# Fitting a minibinder to the strands of a DUF1806 protein

A tyrosine stood out in the binding site of this Bacillaceae DUF1806 domain-containing protein. Its backbone paired with a strand of the starting 93-residue minibinder, while side chains from a binder helix gathered against it. All structures and binding outcomes here were computed rather than measured.

Target: MKPIIPNEIQEYLDQHANKDVYIHLETTTGAYNAHQNENSMTVVAFIRNAKFRYSLAKITGFGPFRVGLKMEEGWTYAEGLTDTTVDEQNRLILAGHHPDGKLAIALQISTVPFPS

Starting binder: HRRYAGRLEDLGEVDPRSPETQQALLRSSTIAGRAEELAAAANRSREALERALVRVVEDMRRDFGDDIVSVHFIPRTPDGRFYLLRFTFYEVH

Predicted starting complex, target first:
């Protein structure tokens, strides 16, 4: 993965607006917090391989970055993003990490379904 | 100057990996990325959680627009259960 360059991410997001895509959005906070304090509340998000269409997308910040994807009924919203790659199937992969280097958040966008 | 407040609603226990839960998250704004901050606030008090959520929504509105009115998120409580919560953000006159 490479550091996010926001203009490159914005260009990818704009190119896929108003098209059917598939989304993966996941936090690993539940696993991370369970390791550190099993008696505390944690917060999770998990969406995998959902068919999705956004009309507007924006990446903001100076690092860590945040991405908003405007849907018909609301926004899908991810923060803490620092690293990116585009894979051989032209899927956008955005990630952020905990201070210990483990994955904290992933937002991925694909024109084809994610493999199971 | 506008003032904002919010209401936190417990929509019930869910299976966070079920298709029904994923559809609920997709029907409204959803938050990923501030899980540690929100969890820490929730562990202090409901009022602290509500204040943290107001800050999240203010940041979303600043960056993405004023049409954000609610967010959904799924806390996991210490007993291992998951709940779908909705935070509704609104202007106070």
């Amino acid at each position: 993965m490479k550091p996010i360059i926001p203009n490159e991410i914005q260009e990818y997001l704009d190119q896929h607006a108003n098209k059917d895509v598939y989304i993966h959005l996941e936090t690993t906070t539940g696993a991370y917090n369970a390791h550190q304090n099993e008696n505390s509340m944690t917060v999770v998000a998990f969406i995998r391989n959902a068919k999705f269409r956004y009309s507007l997308a924006k990446i903001t910040g100076f690092g860590p970055f945040r991405v908003g994807l405007k849907m018909e009924e609301g926004w899908t919203y991810a923060e803490g993003l620092t690293d990116t790659t585009v894979d051989e199937q032209n899927r956008l992969i955005l990630a952020g990490h905990h201070p210990d280097g483990k994955l904290a958040i992933a937002l991925q966008i694909s024109t084809v379904p994610f493999p199971s | 100057h506008r003032r904002y407040a919010g209401r936190l609603e417990d929509l019930g226990e869910v299976d966070p990996r079920s298709p029904e839960t994923q559809q609920a998250l997709l029907r409204s704004s959803t938050i990923a990325g501030r899980a540690e901050e929100l969890a820490a606030a929730a562990n202090r008090s409901r009022e602290a959680l509500e204040r943290a959520l107001v800050r999240v929504v203010e940041d979303m509105r600043r960056d993405f627009g004023d049409d954000i009115v609610s967010v959904h998120f799924i806390p996991r409580t210490p007993d291992g259960r998951f709940y779908l919560l909705r935070f509704t953000f609104y202007e106070v006159h």

Besides that tyrosine, target Tyr77, the binder also met target Trp75, Arg66 and the stretch from Met41 to Ile47. Each trial added binder mutations to the baseline, the best design up to that point.

## Helix 3, strand 3 and the outlying contacts

In trial 1, Asp63Tyr/Phe73Leu scored far below the baseline. Binder Asp63, on helix 3, had formed a salt bridge with target Arg66, while binder Phe73, on strand 3, had only grazed target Val43. A bulky, neutral tyrosine could not supply that charge pairing, which may have mattered. However, the variant could not be placed reliably on the target, so its contacts remained unknown.

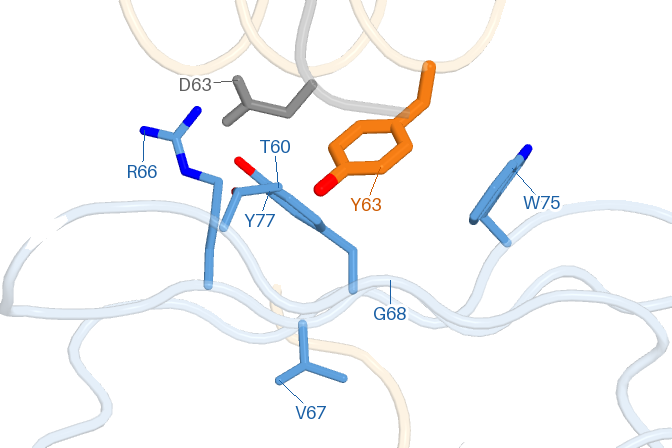
Asp63Tyr is overlaid on the earlier pose near target Thr60, Arg66 and Tyr77, with the old side chain gray, the new one orange and target residues blue. The close-ups each come from a single predicted structure, whose polar contacts are dashed; the text follows the consensus of the predictions, so the two can differ.

Trial 2, Asp59Glu/Arg76Met, was predicted to be tolerated, without advantage. On helix 3, the longer Glu59 gained a salt bridge to target Arg66 but also approached the negative target Glu79, so attraction and repulsion may have offset each other. Binder position 76 held target Thr42 through a backbone hydrogen bond, which methionine preserved, although binder Ile74 lost its packing against target Val44.

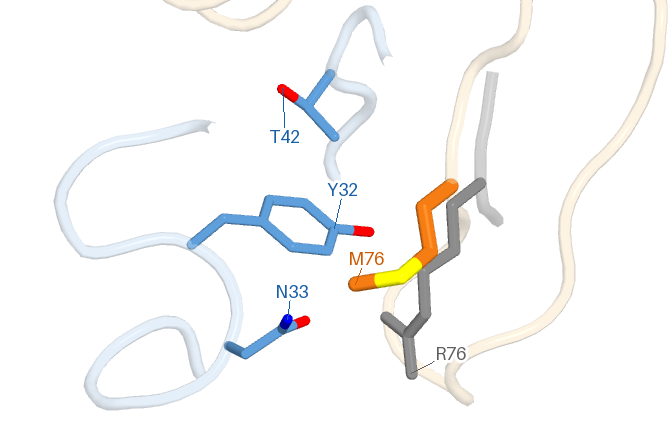
Arg76Met is shown with target Tyr32, Asn33 and Thr42.

Arg17Lys/Thr77Ala scored level with the baseline in trial 3. In a binder loop, Lys17 lay against target Phe46 as arginine had, plausibly because both offer an aromatic ring a long, positively charged side chain. Binder Thr77 on strand 3 had only brushed target Met41, leaving alanine little to lose. Some contacts elsewhere lapsed without evident cost.

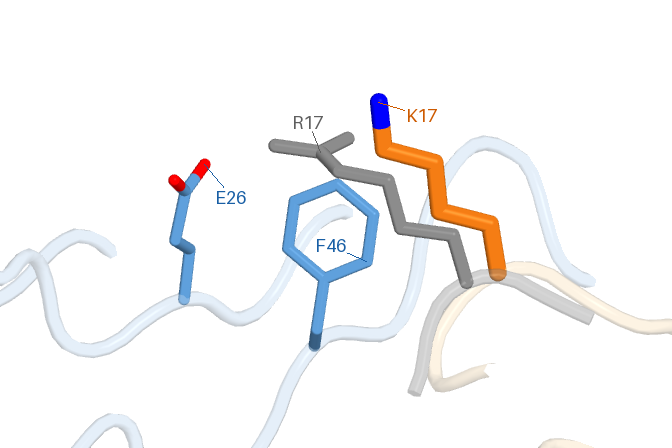
Arg17Lys appears beside target Glu26 and Phe46.

The calculation was indifferent to Glu36Lys/Asn43Phe in trial 4. On helix 2, Lys36 gave up glutamate's hydrogen bond to target His98. Binder Asn43 had rested on target Ser40 and Met41 and bonded to the latter's backbone, whereas phenylalanine merely skimmed target Asn39. These polar contacts apparently contributed little.

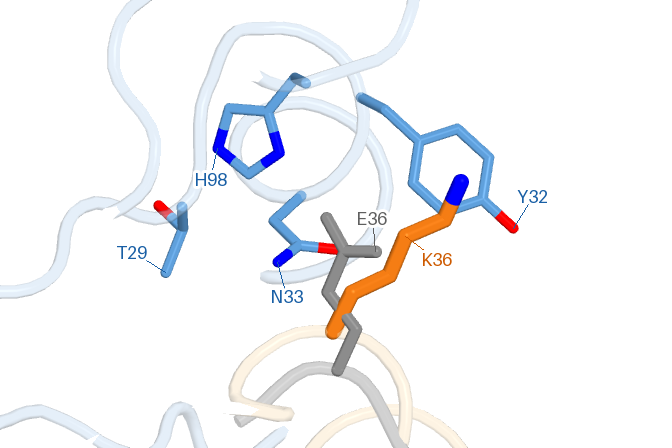
Glu36Lys is drawn with target Thr29, Tyr32, Asn33 and His98.

Trial 5 introduced Phe73Lys/Pro75Asn, which was computed to be unfavorable. On strand 3, Pro75 had sat against target Met41, with binder Phe73 at the edge of target Val43. Polar replacements may have suited these greasy neighbors poorly, but no dependable model of the complex emerged to confirm this. The starting design remained the baseline.

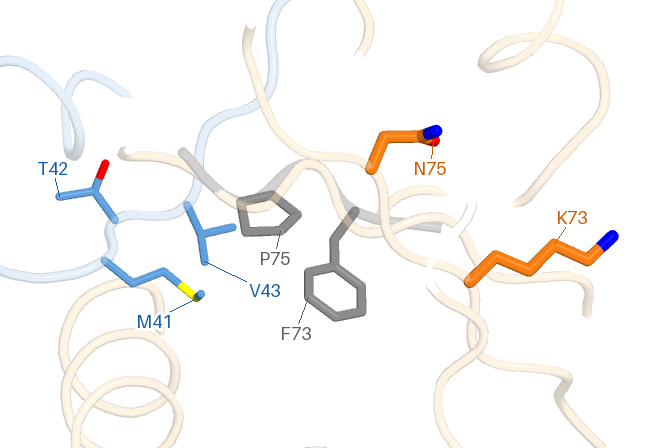
Phe73Lys/Pro75Asn is superimposed on the earlier pose beside target Met41, Thr42 and Val43.

## Around target Met41, Phe52 and Arg66

In trial 6, Met60Leu/Pro75Leu scored above the baseline. On helix 3, Leu60 kept methionine's contact with target Tyr77 and also reached target Arg66. On strand 3, Leu75 met target Met41 as proline had, while restoring a backbone NH and offering a shape generally better suited to strands. Elsewhere, binder Pro16 gained contact with target Phe46 and binder Phe64 with target Thr60, though binder Ser29 stopped packing against target Trp75. Either leucine could have supplied the benefit, and both were carried forward.

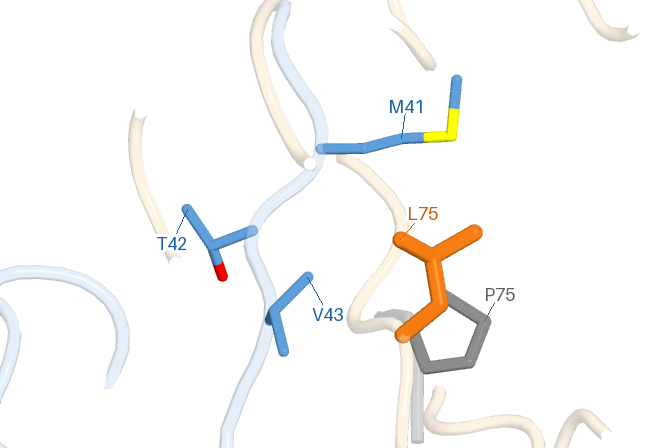
Pro75Leu is shown with target Met41, Thr42 and Val43.

Leu26Val/Asp63Glu, in trial 7, was predicted to be severely damaging. Val26 on helix 1 still touched target Ile47 and Phe52, and binder Glu63 retained the hydrogen bond to target Thr60 and the salt bridge to target Arg66. The contacts therefore did not explain the drop. Valine's shorter reach and lower helix preference, or strain from glutamate's extra carbon, were possible causes.

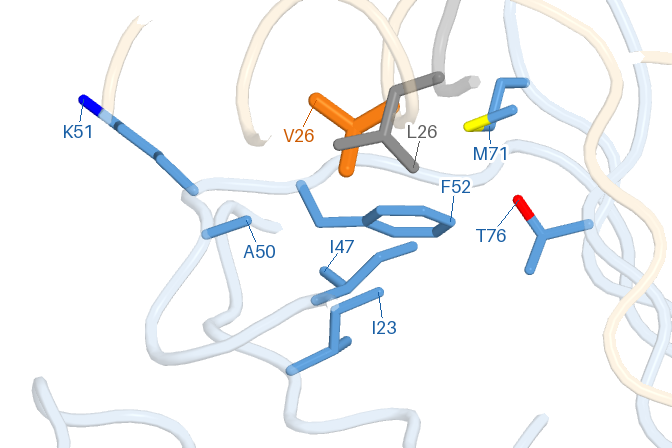
Leu26Val appears among target Ile47, Phe52 and Met71.

Trial 8, Ile68Ala/Leu75Ile, was computed to be neutral. Shortening binder loop residue 68 removed its contact with target Tyr77, and neighboring Asp67 lost its bonds to target Lys70 and Trp75. Binder Asp66, however, now engaged target Trp75 and Tyr77, suggesting that the loop could compensate. On strand 3, Ile75 touched target Met41 more lightly than leucine had.

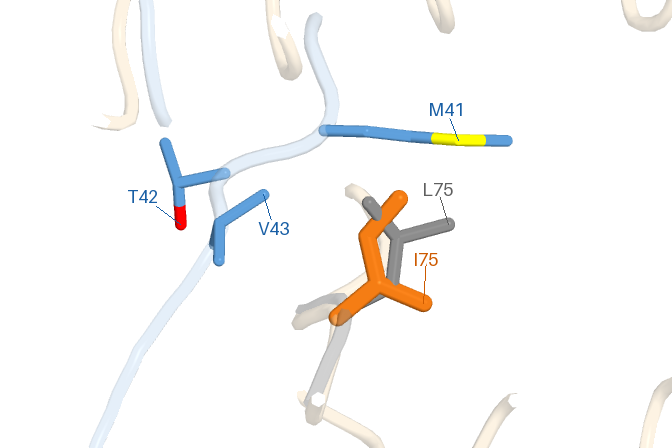
Leu75Ile is drawn beside target Met41, Thr42 and Val43.

In trial 9, Asp63Leu/Ile68Val was disfavored by the calculation. Binder Leu63 lay against target Arg66 but could form neither the salt bridge nor the hydrogen bond to target Thr60. Binder Phe64 also lost contact with target Arg66 and Val67, while loop residue 68 of the binder switched from target Tyr77 to Trp75. Nonpolar contact seemed a poor substitute for aspartate's interactions.

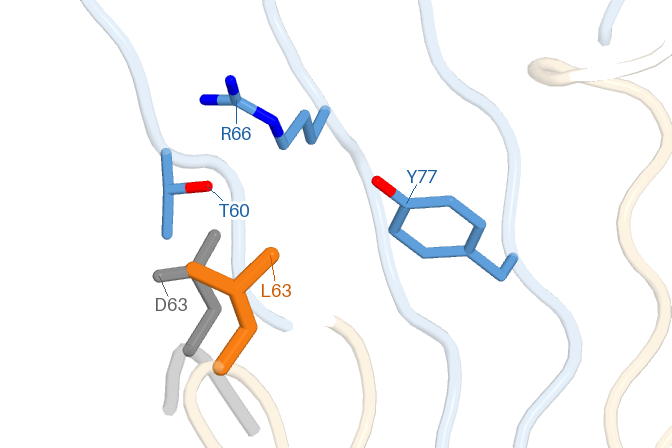
Asp63Leu is shown with target Thr60, Arg66 and Tyr77.

Ile68Val/Leu75Val scored about the same as the baseline in trial 10. The smaller side chains kept their partners, target Tyr77 for binder Val68 and target Met41 for binder Val75. Because Ile68Val was tolerated here, Asp63Leu became the likelier cause of the preceding decline.

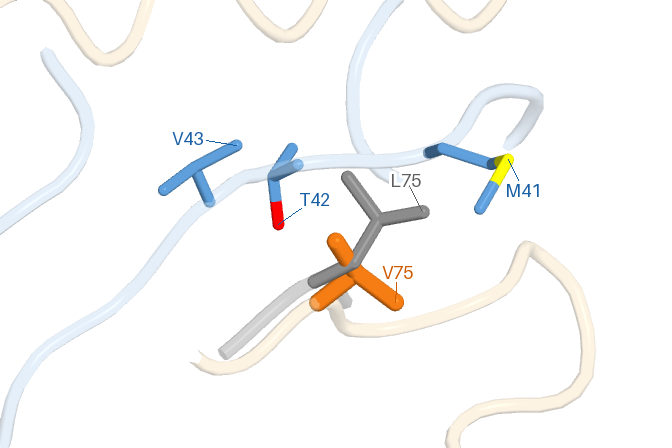
Leu75Val appears with target Met41, Thr42 and Val43.

## Strand 2 and the surroundings of target Tyr77

Trial 11, Ile31Val/Gly33Glu, was expected to hurt binding. Trimming Ile31 on strand 2 removed its contact with target Tyr77. In the following binder loop, Glu33 stayed marginally in touch with target Glu79, as glycine had, but brought a like charge toward it. Lost packing, repulsion or the loss of glycine's flexibility could each have contributed.

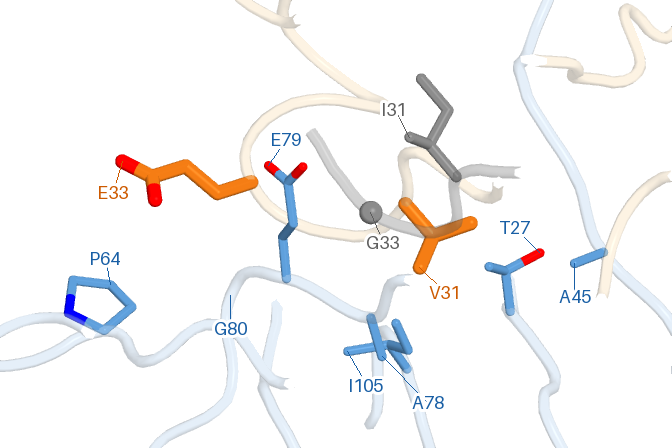
Ile31Val/Gly33Glu is shown near target Ala78, Glu79 and Ile105, with the old binder laid onto the new pose.

In trial 12, Leu26Asn/Ser28Leu scored below the baseline. On helix 1, Asn26 kept contact with target Phe52 but lost target Ile47, and a polar amide probably suited that hydrophobic patch poorly. Binder loop residue Leu28, like the serine before it, only skirted target Met71, Gly74 and Trp75, so its added bulk brought no firm packing.

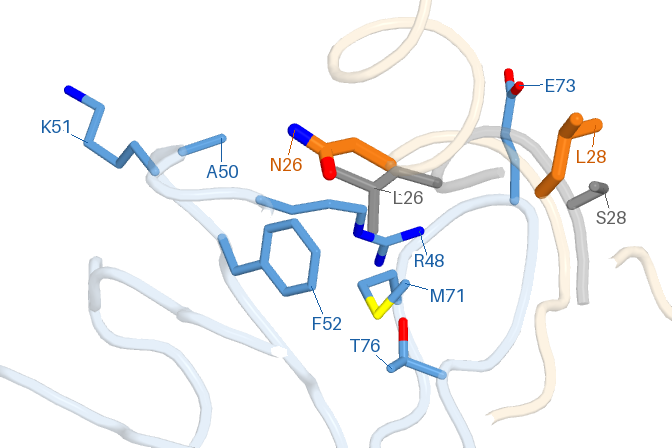
Leu26Asn/Ser28Leu is drawn with target Phe52, Met71 and Glu73.

Ser28Gly/Val71Leu was predicted to be advantageous in trial 13. Val71 on strand 3 had made no lasting contact, whereas the longer leucine reached target Tyr77 and joined the hydrophobic residues around it. Binder Gly28 remained as peripheral as serine, but its neighbor Ser29 settled back against target Trp75, perhaps helped by a more flexible loop. The two effects were not separated, and both mutations entered the baseline.

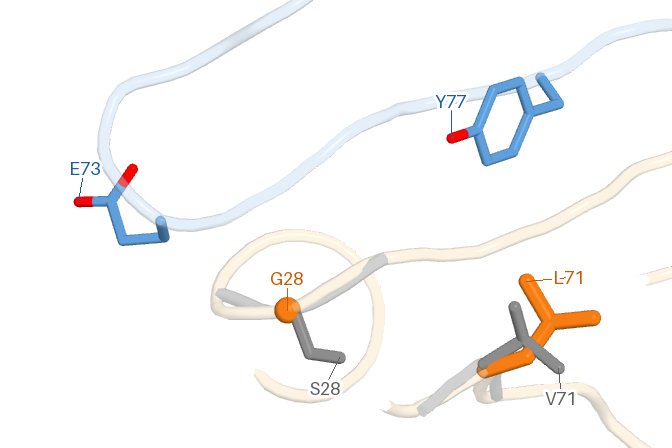
Ser28Gly/Val71Leu appears with target Glu73 and Tyr77.

## Helix 2 and the target from Ser40 to Val43

Trial 14 brought Glu36Gln/Asn43His, which was predicted to be tolerated but no better. Binder position 36 lost a hydrogen bond to target Asn33, and binder His43 only brushed target Ser40 and Met41, where asparagine had packed and hydrogen-bonded. As in trial 4, these helix 2 side chains appeared replaceable.

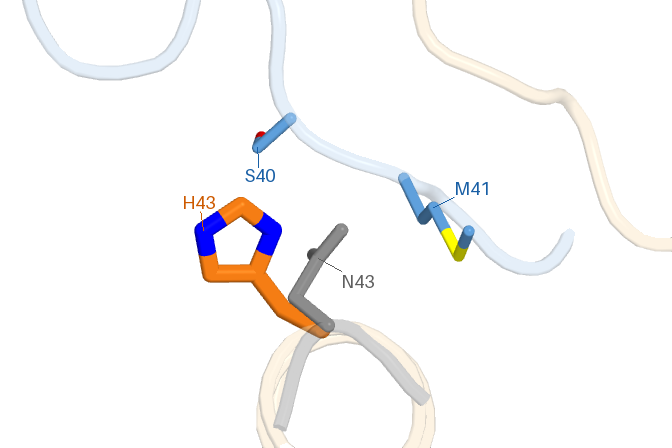
Asn43His is shown beside target Ser40 and Met41.

Ala35Ser/Phe73Ile, in trial 15, was favored by the calculation. Ala35 on helix 2 had rested against target Val43, and serine instead hydrogen-bonded to that residue's backbone. On strand 3, Ile73 touched target Val43 less than phenylalanine had, although its branched shape generally suits strands. The gain may have come from satisfying a backbone polar group, from steadying the strand, or from both. The pair was carried forward.

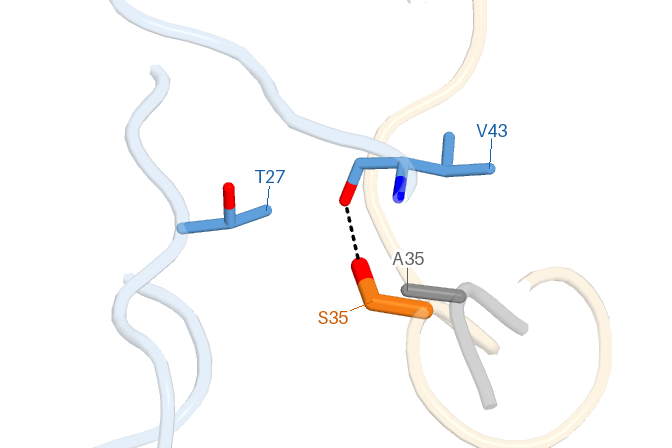
Ala35Ser is drawn with target Thr27 and Val43.

## Target Phe46 and the paired strands

In trial 16, Leu25Arg/Phe82Tyr scored on a par with the baseline. On helix 1, Arg25 exchanged leucine's contact with target Ile47 for packing against target Ala45 and a hydrogen bond to the backbone of target Val44, seemingly an even trade. Tyr82 on strand 4 kept an aromatic ring against target Val44 and Phe46.

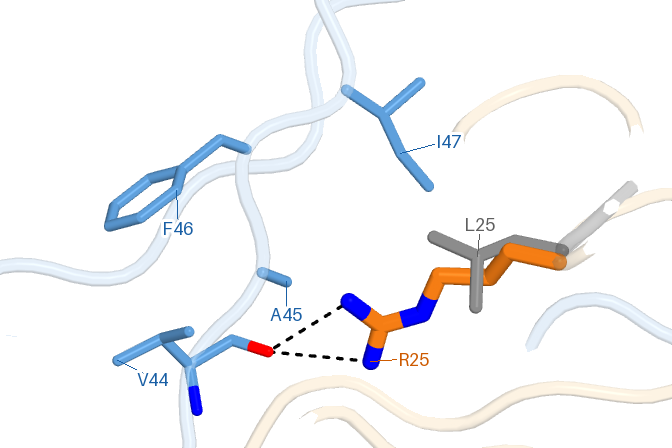
Leu25Arg appears with target Val44, Ala45, Phe46 and Ile47.

Arg17Ser/Arg27Val, in trial 17, was computed to be strongly unfavorable. The short Ser17 of the binder loop no longer reached target Phe46, while position 27 on helix 1 only grazed target Glu73 before and after. Since lysine had kept the ring contact and been tolerated, length at position 17 probably mattered. An effect of valine on the helix, or of the reduced positive charge, could not be excluded.

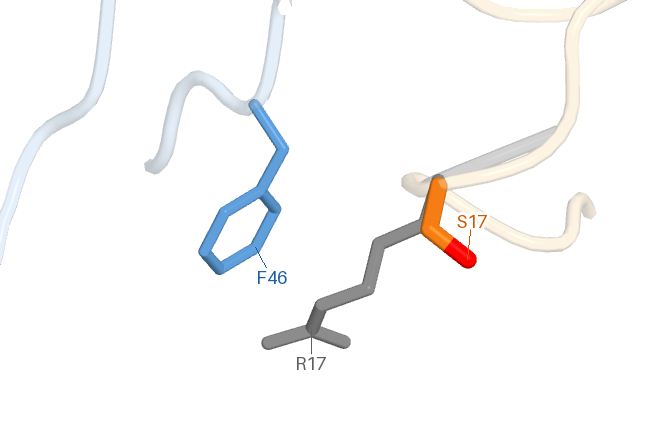
Arg17Ser is shown next to target Phe46.

Trial 18, Ile74Pro/Leu75Ala, scored far below the baseline. On strand 3, Pro74 retained packing and a backbone hydrogen bond with target Val44, and binder Ala75 still met target Met41, so the local contacts explained little. Farther away, binder Leu26 lost its packing with target Ile47 and binder Asn43 with target Met41, while other contacts formed. Proline, rigid and lacking a backbone NH, may have distorted the strand at a position where it paired directly with the target.

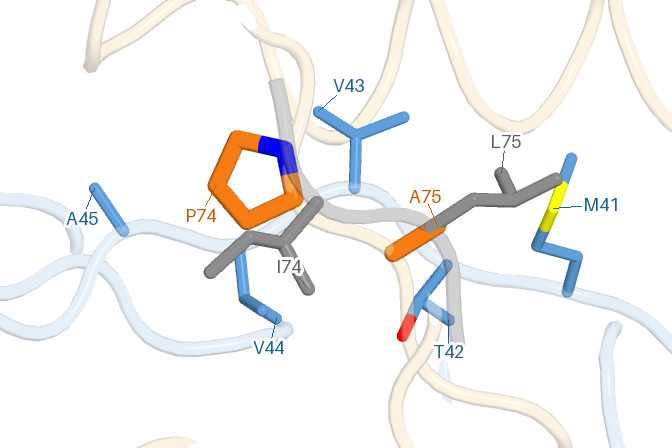
Ile74Pro/Leu75Ala is drawn along target Met41 through Ala45.

Ala32Leu/Glu36Ser was predicted to be damaging in trial 19. On strand 2, Leu32 kept contact with target Leu25 and added target Ile105, but lost alanine's backbone hydrogen bonds to target Tyr77 and Glu79. Binder Thr30 also lost its pairing with target Trp75. On helix 2, Ser36 dropped the bonds to target Asn33 and His98, but that position had tolerated similar losses before. More likely, the bulky leucine had pried the strands apart.

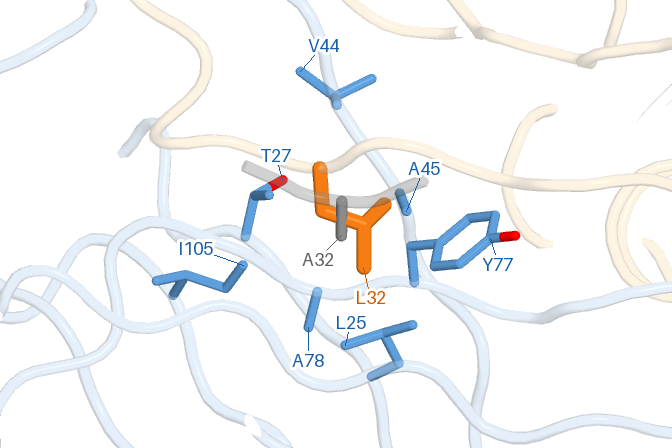
Ala32Leu appears among target Leu25, Tyr77, Ala78 and Ile105.

## The interface as a whole

The best design was the baseline set in trial 15. It carried Ser28Gly/Ala35Ser/Met60Leu/Val71Leu/Phe73Ile/Pro75Leu and scored far above the starting binder, with a confidently modelled interface.

Final binder: HRRYAGRLEDLGEVDPRSPETQQALLRGSTIAGRSEELAAAANRSREALERALVRVVEDLRRDFGDDIVSLHIILRTPDGRFYLLRFTFYEVH

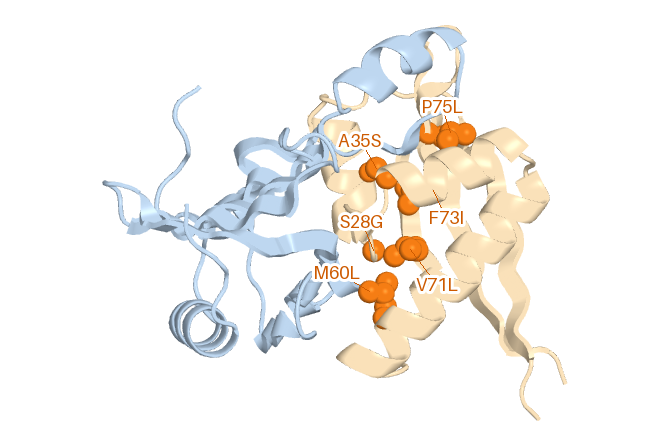
The whole final complex is shown with the target pale blue, the binder pale orange and the side chains that differ from the start as orange spheres.

The predictions favored a binder built on backbone pairing: binder Thr30 and Ala32 with target Trp75, Tyr77 and Glu79, and binder Ile74 and Arg76 with target Val44 and Thr42. Around target Tyr77 they favored a hydrophobic cluster of binder Ile31, Leu60, Phe64 and Leu71. Other preferred binder side chains were aspartate at 63 for target Arg66 and Thr60, leucine at 26 for target Ile47 and Phe52, arginine or lysine at 17 for target Phe46, and a branched aliphatic residue at 75 for target Met41. Glycine at 28 accompanied a gain, as did serine at 35 together with isoleucine at 73.

The calculations argued against variants that put bulk at binder position 32, proline at 74, a short side chain at 17, valine or asparagine at 26, or polar residues at 73 and 75. They also disfavored those that replaced Asp63 or combined a trimmed Ile31 with an acid at 33. Because mutations always came in pairs, each single-position preference remained an inference.